# Minibinder design review: EutC

The target is the ethanolamine ammonia-lyase subunit EutC from Robertmurraya.

Target sequence: MEKHQLEALKKFTPARIGVGRTGTRPLTKDFLSFRIDHAAAVDAVYGEVSSQLLQEFNLFTVETCYGTKEEYLKRPDKGRVLSVEGEQLIRERCIQNPQVQIVISDGLSASAINENVLDVYPALLDSLSFYQIDVGTPFFVKGGRVACMDAIGEILKPEAFILLIGERPGLVCAHSLSAYMCYRPRKGMKESERMVISNIHRNGTPPIEAAAHIGTLVNKMLEQKASGVSLVV

Starting binder: GEEELFDLIIEIVEEHAYYSGLDLDMQEVKDTLAYIIEEHAPNGLDPFDVFIDLMAFLYENYPDKIDREDLSELYVRFAYELQQ

Modelled complex:
Amino acid sequence: MEKHQLEALKKFTPARIGVGRTGTRPLTKDFLSFRIDHAAAVDAVYGEVSSQLLQEFNLFTVETCYGTKEEYLKRPDKGRVLSVEGEQLIRERCIQNPQVQIVISDGLSASAINENVLDVYPALLDSLSFYQIDVGTPFFVKGGRVACMDAIGEILKPEAFILLIGERPGLVCAHSLSAYMCYRPRKGMKESERMVISNIHRNGTPPIEAAAHIGTLVNKMLEQKASGVSLVV
Amino acid sequence: GEEELFDLIIEIVEEHAYYSGLDLDMQEVKDTLAYIIEEHAPNGLDPFDVFIDLMAFLYENYPDKIDREDLSELYVRFAYELQQ
Repeated sequence: MEKHQLEALKKFTPARIGVGRTGTRPLTKDFLSFRIDHAAAVDAVYGEVSSQLLQEFNLFTVETCYGTKEEYLKRPDKGRVLSVEGEQLIRERCIQNPQVQIVISDGLSASAINENVLDVYPALLDSLSFYQIDVGTPFFVKGGRVACMDAIGEILKPEAFILLIGERPGLVCAHSLSAYMCYRPRKGMKESERMVISNIHRNGTPPIEAAAHIGTLVNKMLEQKASGVSLVV
Repeated sequence: GEEELFDLIIEIVEEHAYYSGLDLDMQEVKDTLAYIIEEHAPNGLDPFDVFIDLMAFLYENYPDKIDREDLSELYVRFAYELQQ
């Protein structure tokens, strides 16, 4: 089966992942060059976000259609849409058409939220306030996946969206946070249309620094009415 | 064994693609996975090495459909299933 030796398997280029880089796909080998402890990866998904943290930041909870943690893993589509009750709740409680909508979600790691959001979230609010950016009504999404920001965008119609979500655990750090940002998120948005800051934790991109970068990027997104590859940084 | 690993990985990829609305050429995916398993077998099959090679293939050959989140989700799903 010599035809089945694919040149692509032998010519992978390294992926780069960095702060402020958006719309450029990381090269596969850099992204996949580290191997994670699979037990730690599973444990991170089964963790729970602290109710005390959510109460401290006045973040009410809505759920996606994820069902159970097992279903969350098997059904990515269910993590991309809010439950009927969740949709109704955000229509009732959230500011419509906000300049910026902030959402926090456990994603693939509840520990990433518990470890980092106490530092990131207040600093992010301060950064947005510095730019005189109005923030809507922030909330927590249980069982979210990145594309849930597009479904929420269809409902609340923000100018810009900030999603703080737990990443896949890495070999060195099981509690890494990502920040995704998008101008006017809607159905059909692609990775190239989003800004991302990954590896947010004490020993990666420090939480306070990440918050400042998010504020700067969101301000530019609002000025240029763009995100992803269309944004001039 | 090889057959169980093949069936598990294909189930995971096929389910992910179905529920994500991704139109992957599943025959191409199956043929590629069979090749990867054949290349790994002489040196012992590490399930994660096989899986990572397939993930690299998907990412490079379906750039309009497979993003980093898909790879992360598939990895965690695979890790979960291996513990069962």

All structures and binding changes described here are computational predictions, not experimental observations.

## 1. S20G+D46W

This candidate is predicted to weaken binding greatly. In the starting design, binder Ser20 hydrogen-bonds to target Arg80, and binder loop residue Asp46 forms a salt bridge with target Arg35. Glycine may loosen helix 1, and tryptophan cannot supply the charge. The candidate has no reliable pose, and either swap could be responsible.

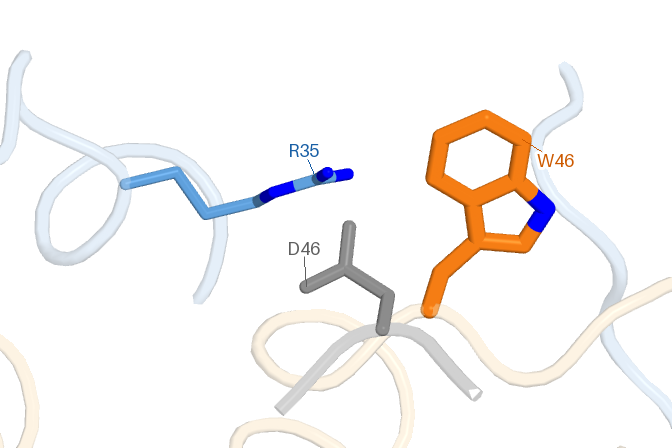
D46W beside target Arg35, with the old side chain gray, the new one orange and target residues blue. Only one of the repeated predictions is pictured each time, with dashes for its possible hydrogen bonds; the text follows the consensus of the predictions, so the two can differ.

## 2. D31M+P63F

By the score, this pair is far inferior. Binder Asp31, in helix 2, has no steady target contact, and binder loop residue Pro63 only grazes target Arg25. The candidate cannot be placed with confidence, and these sparse contacts do not explain why.

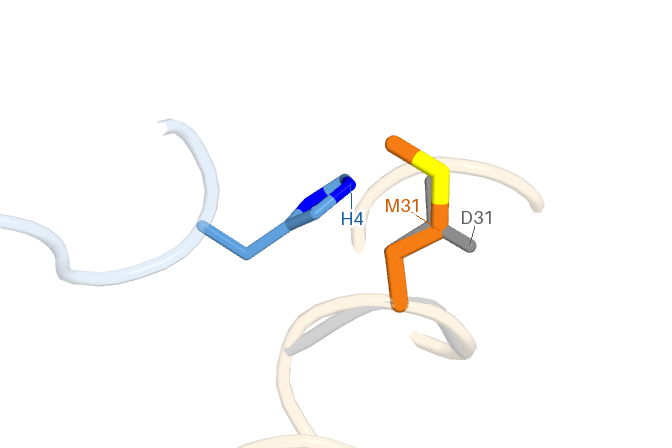
D31M near target His4, with the candidate overlaid on the earlier pose.

## 3. P63V+E69M

Predicted binding is essentially unchanged. Binder Val63 brushes target Arg25 as proline does. In binder helix 4, Met69 gives up glutamate's hydrogen bond to the target Val146 backbone but packs against target Leu108, Val146, Ile165 and Glu167. The pose shifts, breaking salt bridges to target Glu191 and Arg80, which may cancel the added packing. Neither swap is kept.

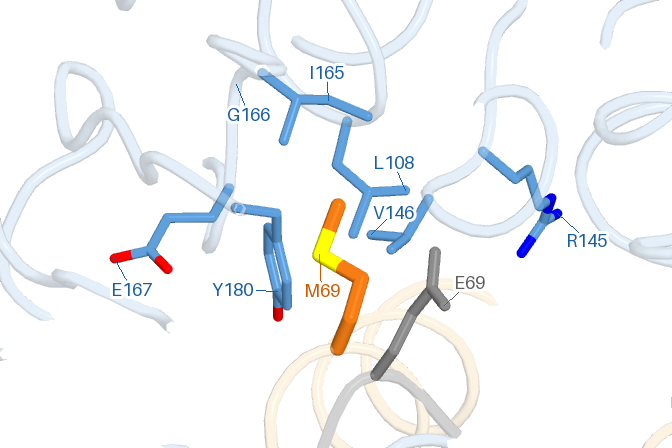
E69M among target Leu108, Val146, Ile165 and Glu167.

## 4. F48Y+I52W

These swaps are predicted to weaken binding. In the incumbent's helix 3, Phe48 rests against target Arg35 and His38, and Ile52 against target Leu32. Both replacements are larger and may crowd this face, though without a trustworthy pose that remains a guess.

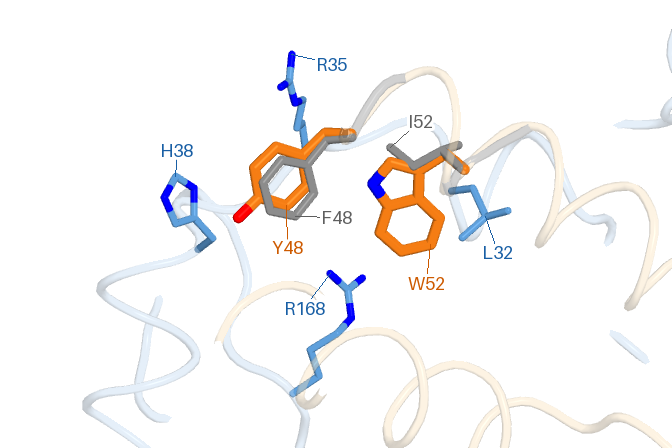
I52W and F48Y overlaid on the earlier pose, near target Leu32, Arg35 and His38.

## 5. E39Y+E73T

The candidate is superior by the score and becomes the incumbent. Binder position 39, in helix 2, makes no steady contact before or after. In helix 4, binder Glu73 forms salt bridges with target Arg80 and Arg145; Thr73 instead hydrogen-bonds to Arg145 while still packing against it.

The pose shifts, bringing binder Glu69 against target Arg145 and binder Tyr75 into a hydrogen bond with target His38, while two more salt bridges disappear. Fit may matter more here than the number of charge pairs, but neither swap can be credited alone.

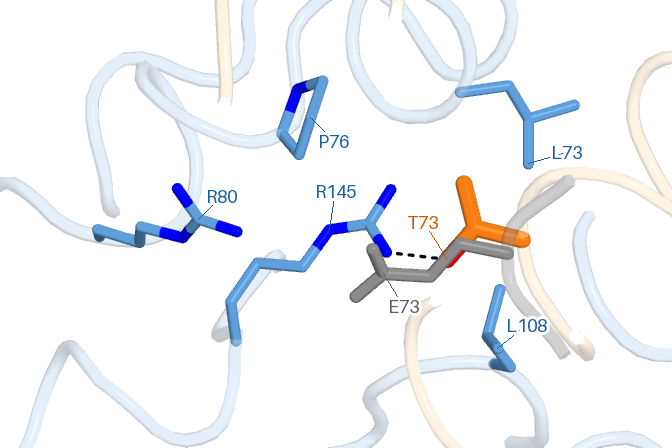
E73T beside target Arg80 and Arg145.

## 6. S20A

Alanine is predicted to strengthen binding and is carried forward. The serine's hydroxyl is gone, yet binder Ala20 still hydrogen-bonds to target Arg80 through its backbone and now packs against target Pro76. A small, helix-favoring methyl group plausibly suits the proline ring. The shifted pose also eases a like-charge approach between binder Arg77 and target Lys74.

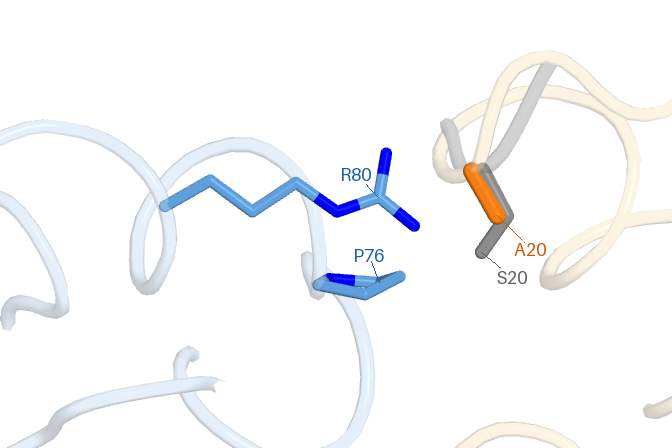
S20A beside target Pro76 and Arg80.

## 7. Y19H+E60W

This candidate is inferior by the score. In helix 1, binder Tyr19 lies across target Arg75 and Asp77; the smaller histidine packs on and hydrogen-bonds to Arg75 but loses Asp77. In helix 3, binder Trp60 reaches target Phe12, where glutamate has no steady partner. The lost coverage or the shifted pose may outweigh these new contacts.

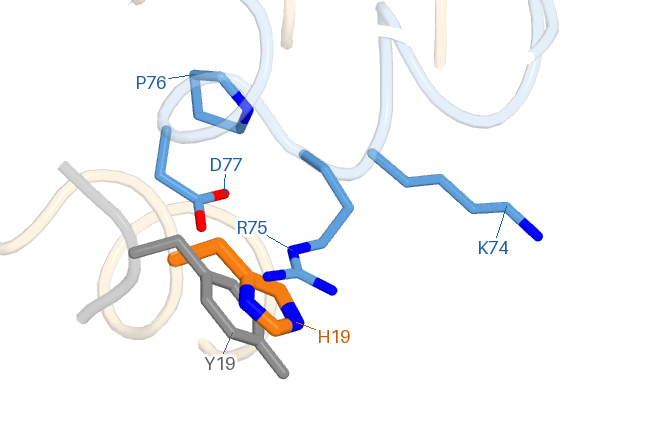
Y19H beside target Arg75 and Asp77.

## 8. Y80V

The swap is predicted to strengthen binding, making this the new incumbent. Near the end of binder helix 4, both tyrosine and valine pack against target Val42. A compact hydrophobic group may fit more comfortably there, though the unchanged contacts do not explain the gain.

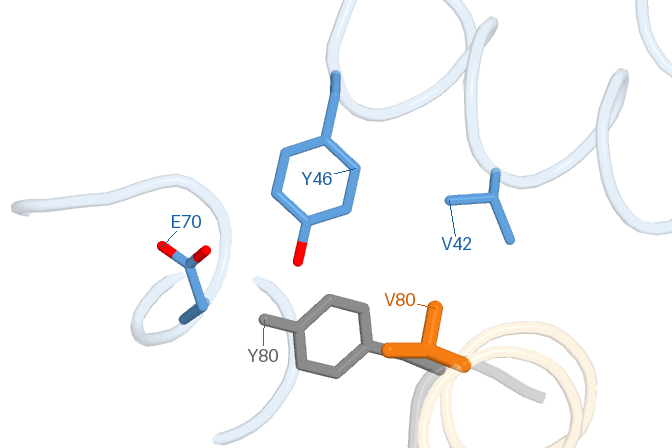
Y80V near target Val42, Tyr46 and Glu70.

## 9. D31L+R77Y

A large weakening of binding is predicted. The incumbent's Arg77, in helix 4, packs along target Leu73 and Lys74, where a rigid ring may fit poorly. No dependable pose emerges. This is also the second severe loss involving a hydrophobic replacement for binder Asp31, which casts suspicion on that position without isolating it.

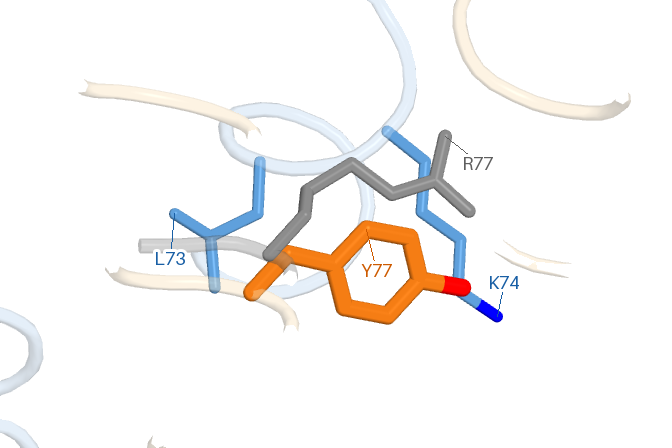
R77Y beside target Leu73 and Lys74.

## 10. H16Y

The score is about level, so the incumbent stays. Either ring at this binder helix 1 position packs against target Pro76. As the pose shifts, binder Tyr75 gains packing on target His38 while binder Tyr19 loses target Asp77, apparently an even trade.

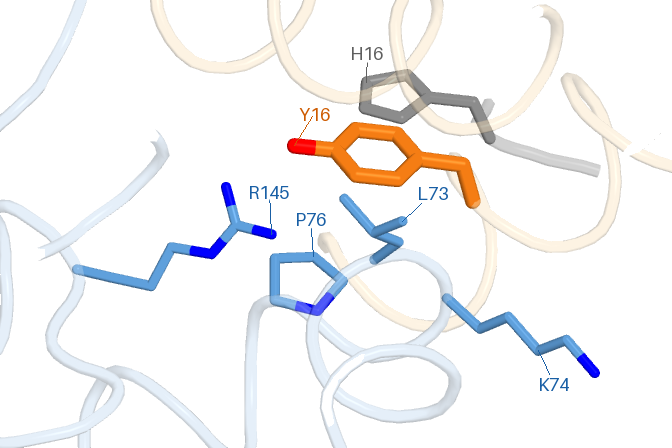
H16Y near target Pro76.

## 11. L71I

This swap leaves predicted binding about the same and is not adopted. In binder helix 4, Ile71 reaches target Phe31, whereas the incumbent's leucine has no steady contact. That added hydrophobic contact seems insufficient by itself.

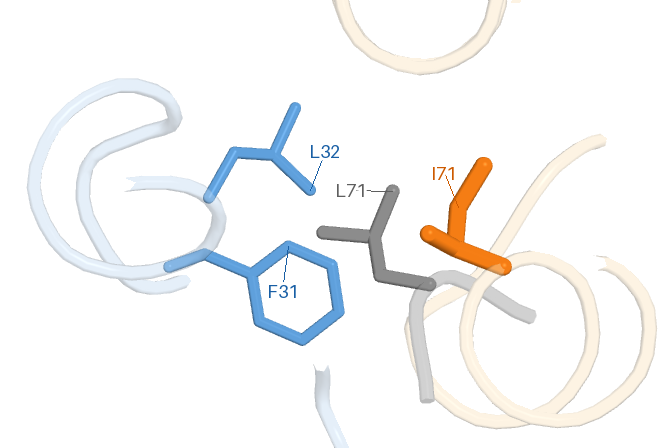
L71I near target Phe31 and Leu32.

## 12. L71I+Y75Q

Together these swaps are superior by the score, and both are carried forward. Binder Ile71 again meets target Phe31. One turn along the helix, Gln75 gives up tyrosine's hydrogen bond to target His38 and its packing on target Arg168, making only glancing contacts.

In the shifted pose, binder Phe48 packs on target Arg35, and binder Ala79 meets target Ile36 and forms a backbone hydrogen bond with His38. Binder Asp67 escapes a like-charge approach to target Glu191, although packing on target Val42 and Val45 is lost. Since L71I alone is neutral, Y75Q appears decisive, at least alongside Ile71. Removing the ring perhaps lets helix 4 settle better.

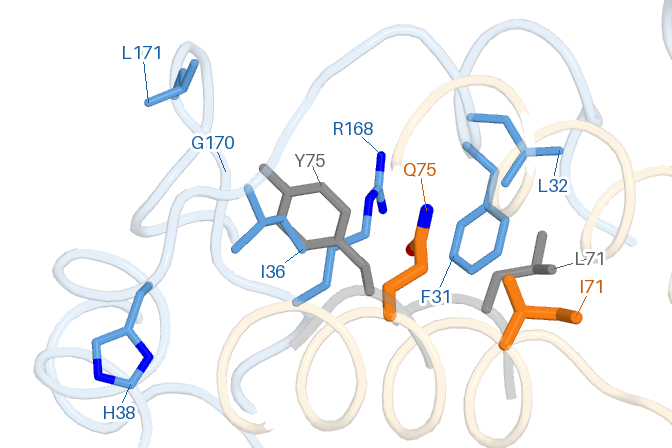
Y75Q and L71I near target Phe31, Ile36, His38 and Arg168.

## 13. E15L+R68Y

The pair is predicted to weaken binding. Binder Leu15, in helix 1, packs on target Lys74, which glutamate only skims. In helix 4, binder Tyr68 retains packing on target Pro26 and Phe31 and adds hydrogen bonds to target Arg168 and Glu191, but loses arginine's salt bridge to target Glu167. Removing charges that complement Glu167 and Lys74 may cost more than the new contacts return.

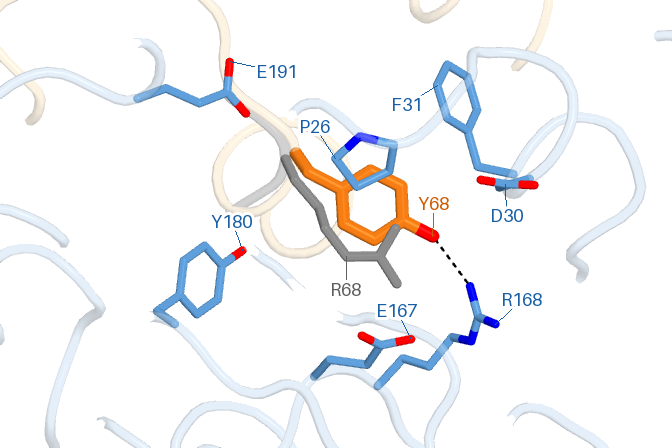
R68Y among target Pro26, Phe31, Glu167, Arg168 and Glu191.

## 14. A20L+E60D

This candidate is far inferior by the score. Binder Leu20 packs on target Pro76 and Asp77 but loses the backbone hydrogen bond to target Arg80. The incumbent's Glu60 now hydrogen-bonds to target Thr28, a link the shorter aspartate lacks. Binder Arg68 also loses its salt bridge, and binder Ala79 its contacts. Excess bulk at 20, insufficient reach at 60, or both could be responsible.

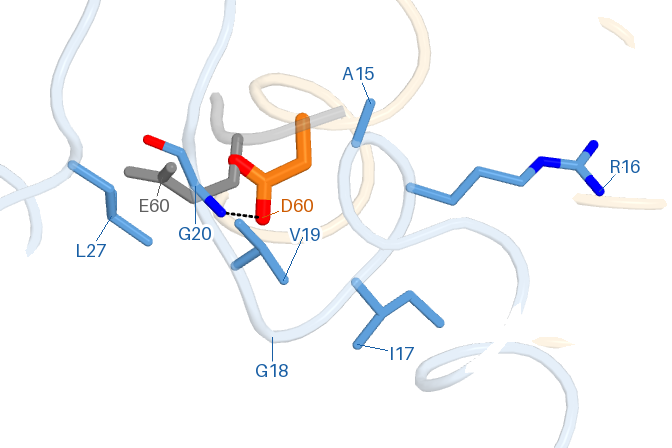
E60D near target Ile17, Gly18 and Val19.

## 15. I66P

Proline makes no appreciable difference to predicted binding and is not retained. This binder loop position hydrogen-bonds to target Arg25 through its backbone with either residue, which probably explains the tolerance.

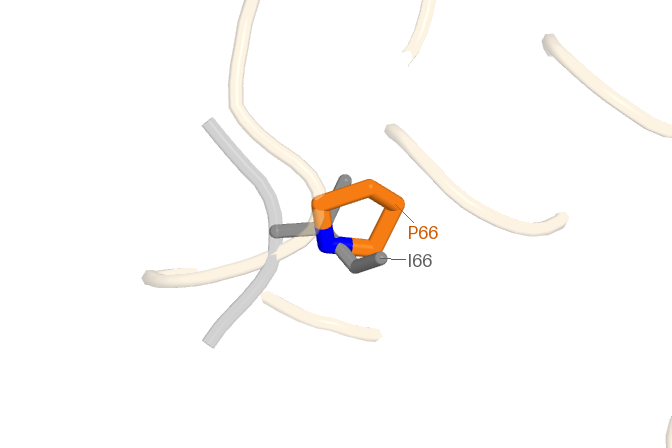
I66P, with no target residue close enough to be drawn.

## 16. Y62W+P63E

The score hardly moves, and the incumbent stands. Either aromatic at binder loop position 62 only brushes target Arg25. Binder Glu63 keeps proline's backbone hydrogen bond to that arginine and adds packing, but forms no salt bridge. Again, the loop's backbone seems to matter most.

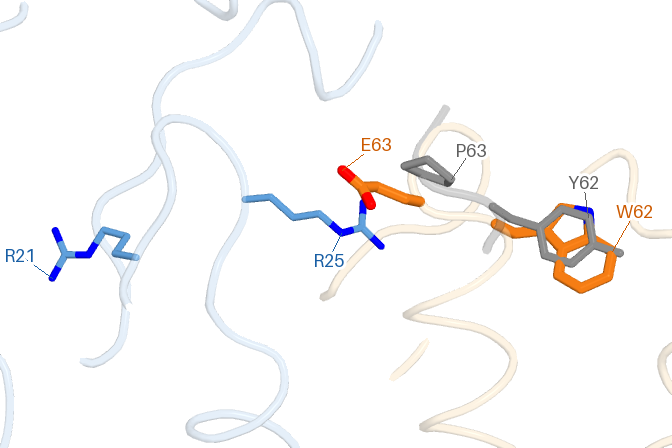
P63E and Y62W near target Arg21 and Arg25.

## The resulting design

The best design is candidate 12, carrying S20A+E39Y+L71I+E73T+Y75Q+Y80V. It is far superior to the start by the score, with a confidently predicted interface.

Final binder: GEEELFDLIIEIVEEHAYYAGLDLDMQEVKDTLAYIIEYHAPNGLDPFDVFIDLMAFLYENYPDKIDREDISTLQVRFAVELQQ

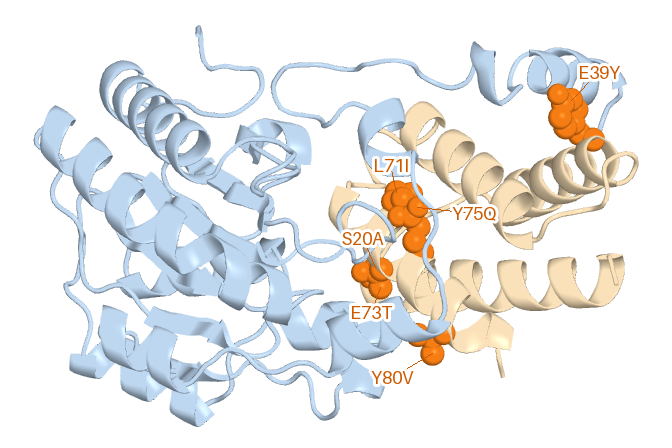
The final complex, with the target pale blue, the binder pale orange and side chains that differ from the start as orange spheres.

## What the predictions favor

Binder helix 4 carries much of the interface. The predictions favor a long positive side chain at 68 for target Glu167, hydrophobic packing at 71 against target Phe31, and a small polar residue at 73 for target Arg145. Glutamine is preferred to tyrosine at 75, and valine to tyrosine at 80, suggesting that this helix benefits from less bulk.

In binder helix 1, the favored arrangement has rings at 16 and 19 against target Pro76 and Arg75, with alanine at 20. Elsewhere, the best model pairs binder Asp46 and Phe48 with target Arg35, binder Glu60 with target Thr28, and the backbone of binder residues 59, 63 and 66 with target Arg25. Binder Tyr35 and Tyr39 also end up against the target's N-terminal region, around Leu9 and Thr13.

Be wary of enlarging binder positions 20, 48 and 52, removing the charges at 31, 46, 68 and 77, or replacing Tyr19 or Glu60, though each warning rests on paired swaps. Extra contacts alone do not reliably improve predicted binding to this target.